The binder covered a largely helical surface of the DUF7344 domain-containing protein from Halorussus, where exposed hydrophobic side chains lay among many acidic ones. All structures and binding outcomes described here were computed, and none was measured.

Target sequence: MSDTNRLGATDAENGLRTTETADDAALNQAFDVLGDRRRRAVLETLYAADEPARSIEDLAGVLARGPDGSDRERALVGLHHSTLPRLADEGVVDFDPRTDVVRYRGTDPLDELLDVLVDESDCPD

Starting minibinder, 87 residues: SRRRALLRLLRLLIRYLAKIIPEFNEDFREEIERFRREVEEDWENMSEEELIRIGKRLLAALRARNGGPAGEFLAELFEKIVRRLRR

The predicted pose of the binder on its target:
Amino acid sequence: MSDTNRLGATDAENGLRTTETADDAALNQAFDVLGDRRRRAVLETLYAADEPARSIEDLAGVLARGPDGSDRERALVGLHHSTLPRLADEGVVDFDPRTDVVRYRGTDPLDELLDVLVDESDCPD
Amino acid sequence: SRRRALLRLLRLLIRYLAKIIPEFNEDFREEIERFRREVEEDWENMSEEELIRIGKRLLAALRARNGGPAGEFLAELFEKIVRRLRR
């Protein structure tokens, strides 16, 4: 299913013996989840917030105003049916469907990458 | 420090690129093995210029093989890190 997303991996068994540690898996995961623009926007938004948890409605509002902007309703649908389930499956967010709250969980490599991504490149600091 | 964090990210990105481009490594497989050993022992021995050179070669190989949206992101991330290091 996701073998083609590893960019040229034809036989995972032969490639795993050289570099597959827990740290390597976290690194692969971080780059893999950030490869999709919508997942990246969600993680950047959650990571930049002062609070680690946001309502899905607030998140949809932020995403609708962003570079990939669509209307708020379409953003909510995408979050519910595609983006958040994938991020939750990867363990990088917690999504509570009873309260519609999303919490950032992260990993060490993901945190470091998001620091670069949320820091404005034309900001002096 | 910010510079130290950027160099760490550059190494992580290079390690990731080297992992996902198995077929192109023939020209500088020895460089990649040397880089991995140095990172395990003392990452400060790798110069910024050498890291940038290796990253550019790996990204060129990625574009020749597959590109895709994920490849475009990795290229953009690399350039962002390099721009920030040169500020």

In binder helix 1, Leu9 lay against target Glu112 and Leu113, while Leu12, Leu13 and Tyr16 covered the patch around target Leu27 and Phe31. Binder Arg15 and Lys19 paired with target Asp24. In binder helix 4, Phe73, Leu74 and Leu77 met a surface including target Phe31, Leu34, Val116 and Leu117, and binder Arg84 paired with target Asp119. Each variant was made from the best design so far, called the incumbent.

## Variant 1: K19L

K19L appeared inconsequential for predicted binding. In helix 1, leucine gave up the lysine's salt bridge to target Asp24 but still touched that residue and reached target Leu27 as the pose shifted. The added nonpolar contact may have offset the lost charge pair. The change was not kept.

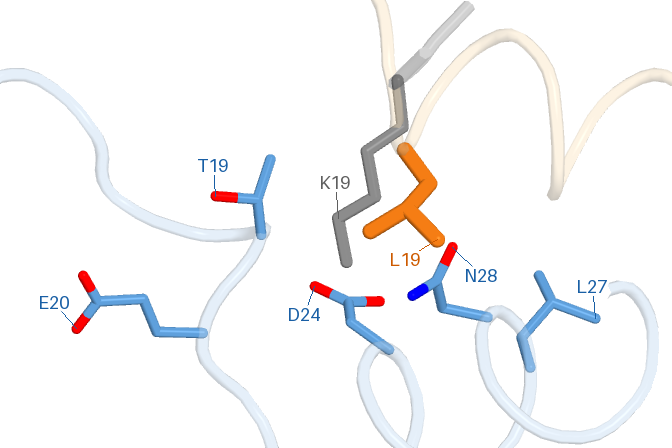
K19L near target Asp24, Leu27 and Asn28, with the old side chain gray, the new one orange and target residues blue. The close-ups each come from a single predicted structure, whose polar contacts are dashed; the text counts only contacts that most of the models share.

## Variant 2: F73Y

With F73Y, predicted binding diminished. Binder Phe73 in helix 4 had rested against target Leu34, Arg40 and Leu117. The variant could not be placed reliably, so a poor fit of the added hydroxyl beside the two leucines was only a possible explanation.

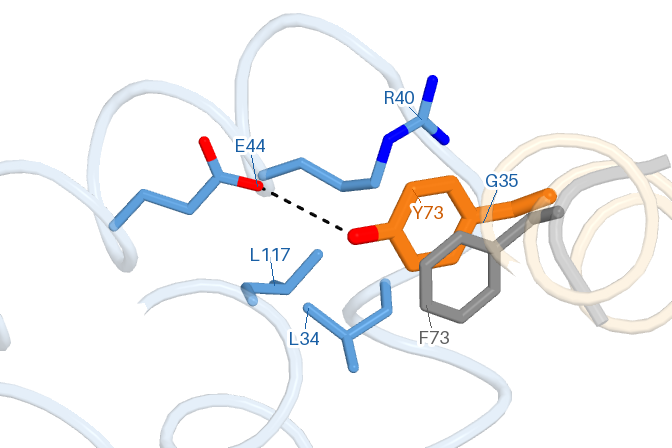
F73Y with target Leu34, Arg40 and Leu117.

## Variant 3: R36N+L74V

The computed verdict on R36N+L74V was neutral, and neither change was kept. Binder position 36 in helix 2 made no stable contact before or after. In helix 4, the shorter valine lost the leucine's contact with target Phe31 and the pose moved, suggesting that this contact was dispensable here.

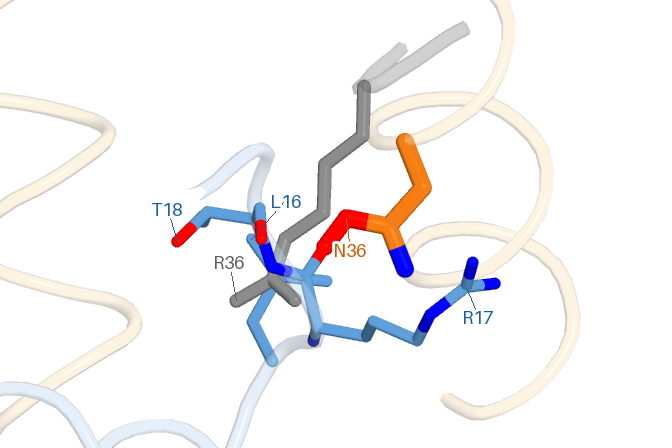
R36N near target Leu16, Arg17 and Thr18, with the old binder superposed on the new pose.

## Variant 4: F73Q+L74E

Following F73Q+L74E, the modelled complex showed impaired binding. Binder Gln73 exchanged the phenylalanine's packing for contact and a backbone hydrogen bond with target Gly35, and binder Glu74 lost touch with target Phe31. The shifted pose paired binder Glu76 with target Arg40, but these polar gains apparently could not replace the hydrophobic contacts.

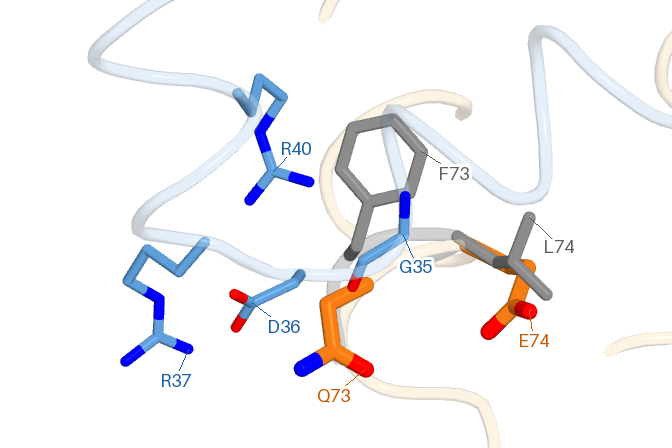
F73Q+L74E near target Gly35 and Arg40, with the old binder superposed on the new pose.

## Variant 5: Y16S

The predicted affinity with Y16S roughly equalled that of the incumbent, which stayed. The helix 1 tyrosine had touched target Leu27, Asn28 and Phe31, whereas serine reached only the last. In the altered pose, new contacts from binder Arg84 to target Val116 and Asp122 may have compensated.

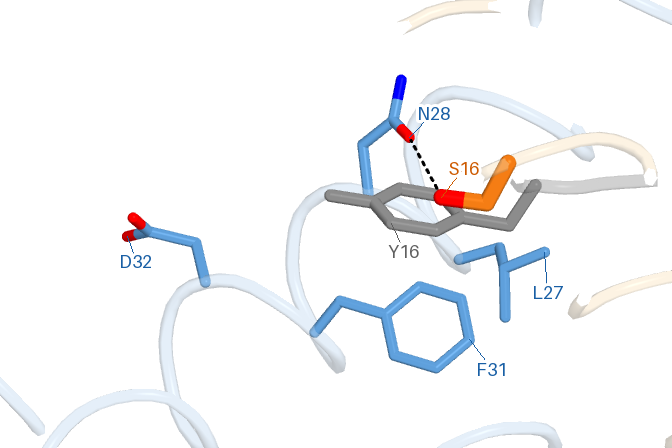
Y16S with target Leu27, Asn28 and Phe31.

## Variant 6: K19I

K19I appeared to make little difference to predicted binding and was not kept. Like leucine, isoleucine touched target Asp24 and Leu27 without a salt bridge, and the shifted pose also brought binder Arg15 against target Leu27. Packing again seemed an adequate substitute for charge.

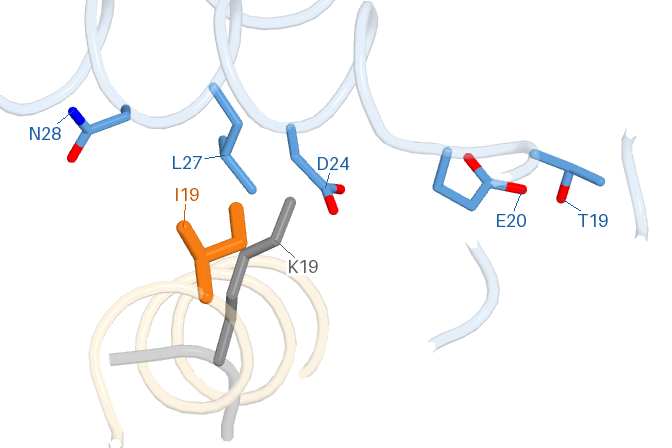
K19I with target Asp24 and Leu27.

## Variant 7: R2F+I20L

In the R2F+I20L variant, modelled binding weakened. As the pose shifted, binder Phe2, at the start of helix 1, settled against target Asp119, while binder Leu20, at its far end, lost the isoleucine's contact with target Leu7. This pairing could not separate the two effects.

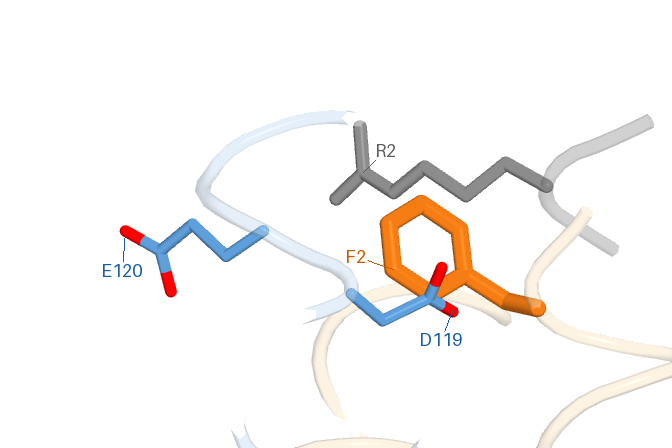
R2F near target Asp119 and Glu120, with the old binder superposed on the new pose.

## Variant 8: I20V

The computed verdict on I20V was detrimental. Valine, one carbon smaller than isoleucine, also lost target Leu7, and the pose moved. Both replacements at this position thus suggested that isoleucine's particular reach and shape helped hold the starting pose.

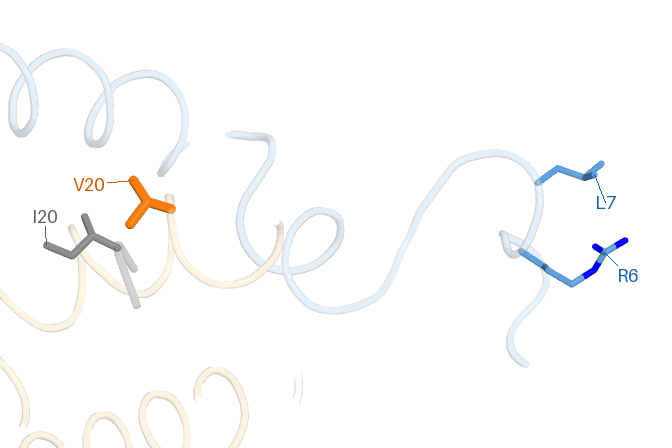
I20V with target Arg6 and Leu7.

## Variant 9: L13I+K80Y

Following L13I+K80Y, predicted binding was severely impaired. Binder Leu13 in helix 1 had contacted target Phe31, and binder Lys80 in helix 4 had contacted target Val116. Added branching and aromatic bulk might each have disturbed packing, but no reliable pose emerged to explain the loss.

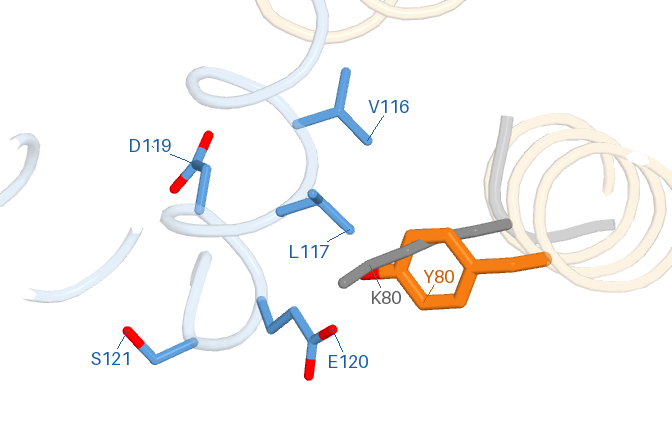
K80Y with target Val116, Leu117 and Asp119.

## Variant 10: L12Y

The predicted affinity conferred by L12Y exceeded that of the incumbent, and the change was carried forward. Tyrosine retained the helix 1 contact with target Leu27. Elsewhere, binder Arg2 gained a salt bridge to target Asp119, and binder Tyr16 and Arg84 gained hydrogen bonds to target Asp32 and the target Val116 backbone, respectively. The larger ring may have helped seat both helices.

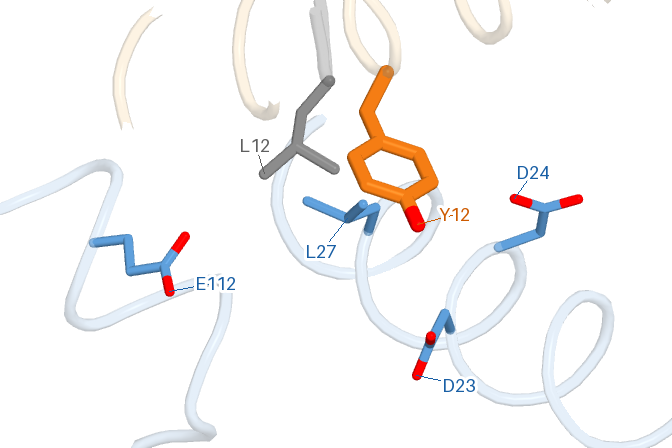
L12Y with target Asp24, Leu27 and Glu112.

## Variant 11: P69D

P69D appeared beneficial to predicted binding and joined L12Y in the incumbent. The helix 4 proline had made no stable contact. Aspartate lay against target Asp36 and Arg37, forming a salt bridge with the arginine and a hydrogen bond to its backbone. These gains presumably outweighed repulsion from target Asp36. Binder Tyr12 and Lys19 also engaged target Asn28, which binder Tyr16 released.

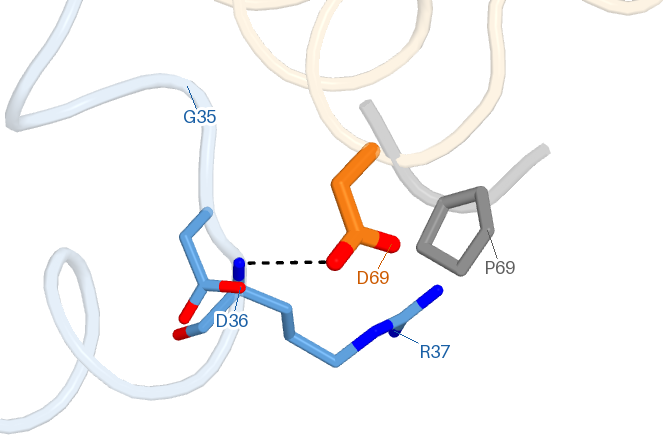
P69D with target Gly35, Asp36 and Arg37.

## Variant 12: E33T

With E33T, modelled binding was preserved, and the incumbent stayed. Neither side chain at this helix 2 position engaged the target steadily. The pose moved and binder Lys80 left target Asp122, without evident cost.

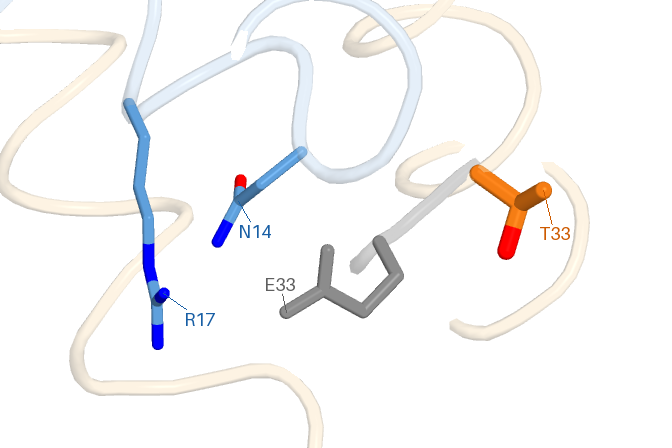
E33T with target Asn14 and Arg17.

## Variant 13: D69N

The computed verdict on D69N was unfavorable. Asparagine still formed a hydrogen bond to target Arg37 but lost the salt bridge and packing, and binder Tyr12 lost contacts with target Asn28 and Phe31. Because asparagine and aspartate are nearly the same size, the comparison pointed to the value of the negative charge.

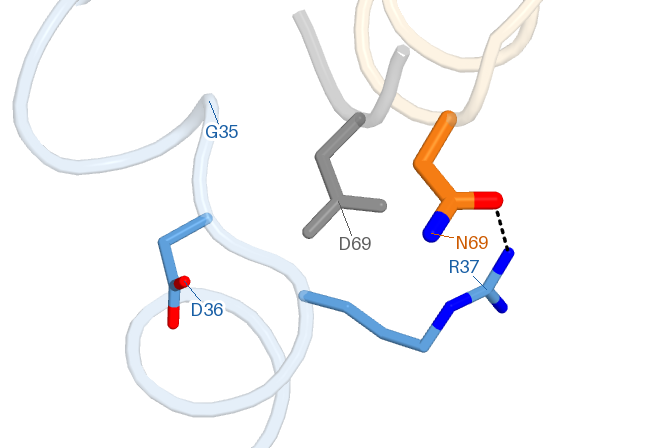
D69N with target Asp36 and Arg37.

## Variant 14: A70M+R84D

Following A70M+R84D, the modelled complex showed improved binding, and both helix 4 changes were carried forward. Binder Met70 kept the alanine's backbone hydrogen bond with target Gly35 and added packing there, plausibly because glycine leaves room for a long neighbor. Binder Asp84 lost the arginine's hydrogen bonds and its salt bridges to target Asp119 and Asp122, leaving a like charge beside the former.

The pose shifted, bringing binder Arg2 onto target Val116 and binder Arg4 to target Asp108 and Glu112, while binder Tyr12 left target Leu27 and binder Leu13 left target Phe31. This rearrangement may have outweighed the local losses, but neither change could be credited alone.

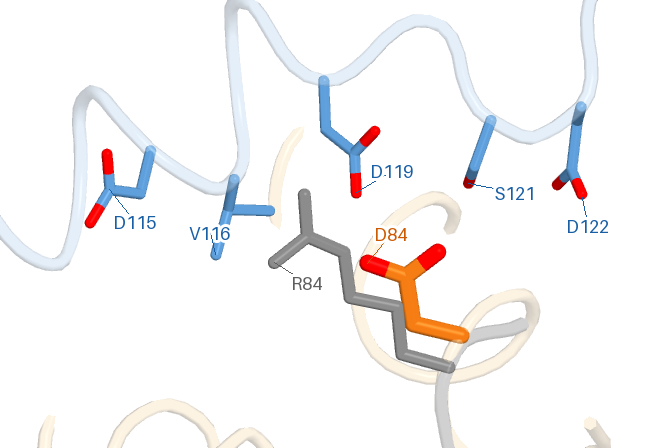
R84D with target Val116, Asp119 and Asp122.

## Variant 15: E76D

The expected affinity with E76D about matched that of the incumbent, which stayed. The helix 4 glutamate had sat near the like charge of target Glu44, whereas the shorter aspartate only grazed target Leu117. Any relief may have been cancelled by contacts lost at target Asn14 and Leu16.

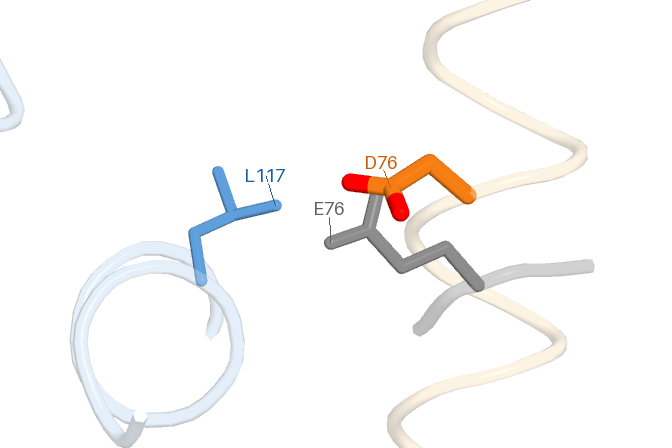
E76D with target Leu117.

## Variant 16: P22R+R29Y

P22R+R29Y appeared neutral for predicted binding and was not kept. The binder's loop proline had only brushed the target, and its helix 2 arginine had hydrogen-bonded to the backbone of target Asn14. Neither replacement made a stable contact. In the shifted pose, binder Leu9 and Tyr12 gained contacts as binder Arg2 and Arg4 lost some, perhaps an even exchange.

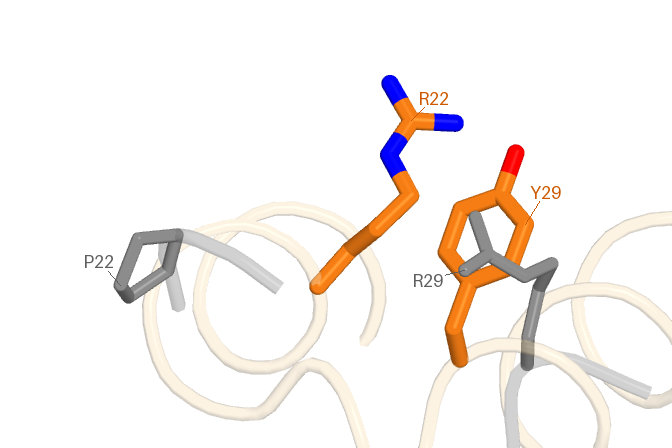
P22R+R29Y, with the old binder superposed on the new pose and no target residue near enough to draw.

## Variant 17: R36K

In the R36K variant, computed binding was maintained, and the incumbent stayed. The helix 2 arginine had touched target Thr18 and hydrogen-bonded to the backbone of target Arg17. Lysine kept the charge but neither contact as the pose moved, suggesting that these interactions contributed little.

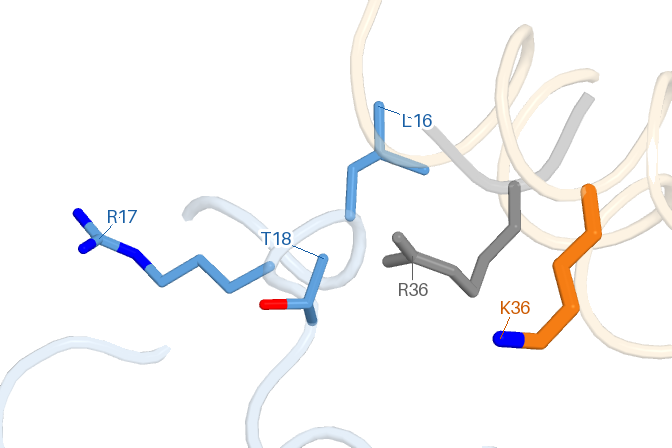
R36K with target Leu16, Arg17 and Thr18.

## Variant 18: A18V

The computed verdict on A18V was neutral, and the change was dropped. The bulkier valine in helix 1 lost the alanine's contacts with target Asn14 and Leu16. The pose shifted, breaking salt bridges from binder Arg2 and Arg4, but binder Leu9 and Tyr12 regained target Leu113 and Leu27, respectively, possibly in compensation.

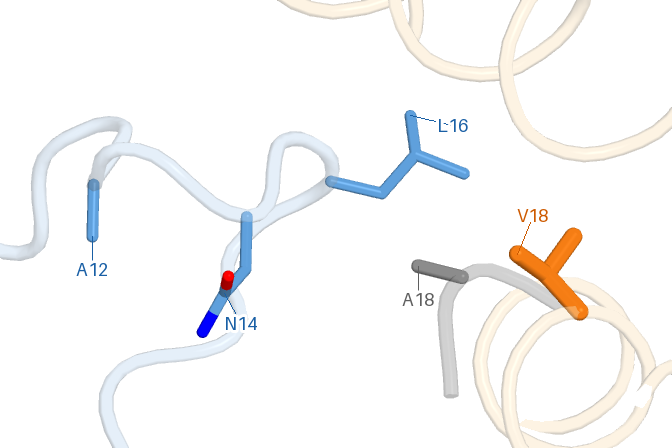
A18V with target Ala12, Asn14 and Leu16.

## Variant 19: E40R+F73L

Following E40R+F73L, the modelled complex showed essentially unchanged binding, and neither change was kept. Binder position 40 in helix 2 lost only a marginal contact with target Thr18 and Thr19. Binder Leu73 no longer reached target Phe31 but still met target Leu34, Arg40 and Leu117. Together with the tyrosine and glutamine variants, this suggested that the site needed a fully nonpolar side chain more than an aromatic one.

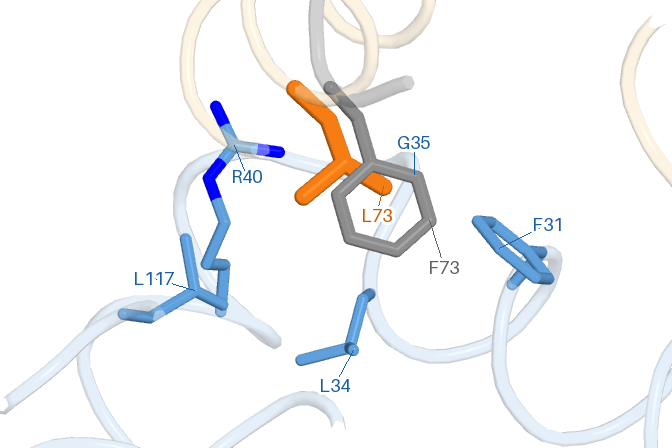
F73L with target Phe31, Leu34, Arg40 and Leu117.

## The final design and the target's preferences

The best design was variant 14, carrying L12Y+P69D+A70M+R84D, and its predicted binding was far better than that of the start.

Final sequence: SRRRALLRLLRYLIRYLAKIIPEFNEDFREEIERFRREVEEDWENMSEEELIRIGKRLLAALRARNGGDMGEFLAELFEKIVRDLRR

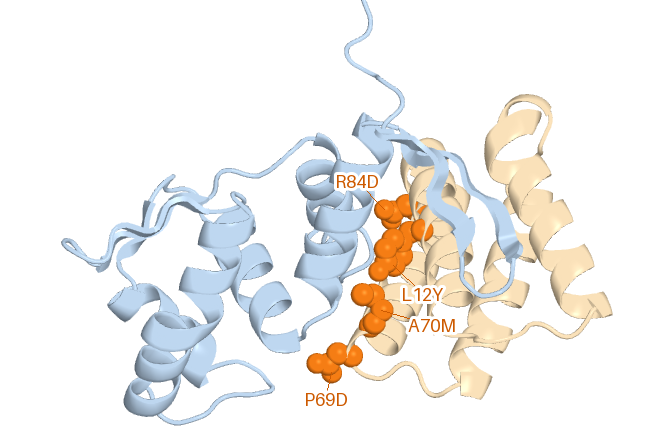
The final complex, with the target pale blue, the binder pale orange and side chains that differ from the start as orange spheres.

The predictions favored a hydrophobic center on binder helix 4, with Phe73 and Leu77 together covering target Phe31, Leu34, Leu113, Val116 and Leu117. Leucine was tolerated at binder position 73. On helix 1, tyrosine was preferred to leucine at position 12, where it finally lay against target Asn28 and Phe31 and hydrogen-bonded to target Asp32.

Around this center, the models favored complementary charge, most clearly aspartate at binder position 69 against target Arg37. Binder arginines at positions 2, 4, 8, 11 and 15 paired with the acidic border formed by target Asp24, Asp108, Glu112 and Asp119, although none was tested alone. Binder Met70 and Asp84 were supported only as a pair.

The predictions argued against neutralizing binder Asp69, placing tyrosine at position 73, making positions 73 and 74 polar together, and especially combining L13I with K80Y. They also favored keeping binder Ile20, at least in the starting pose. Binder positions 16, 18, 19 and 76 and the tested sites in helix 2 accepted the substitutions tried with no clear predicted gain or loss.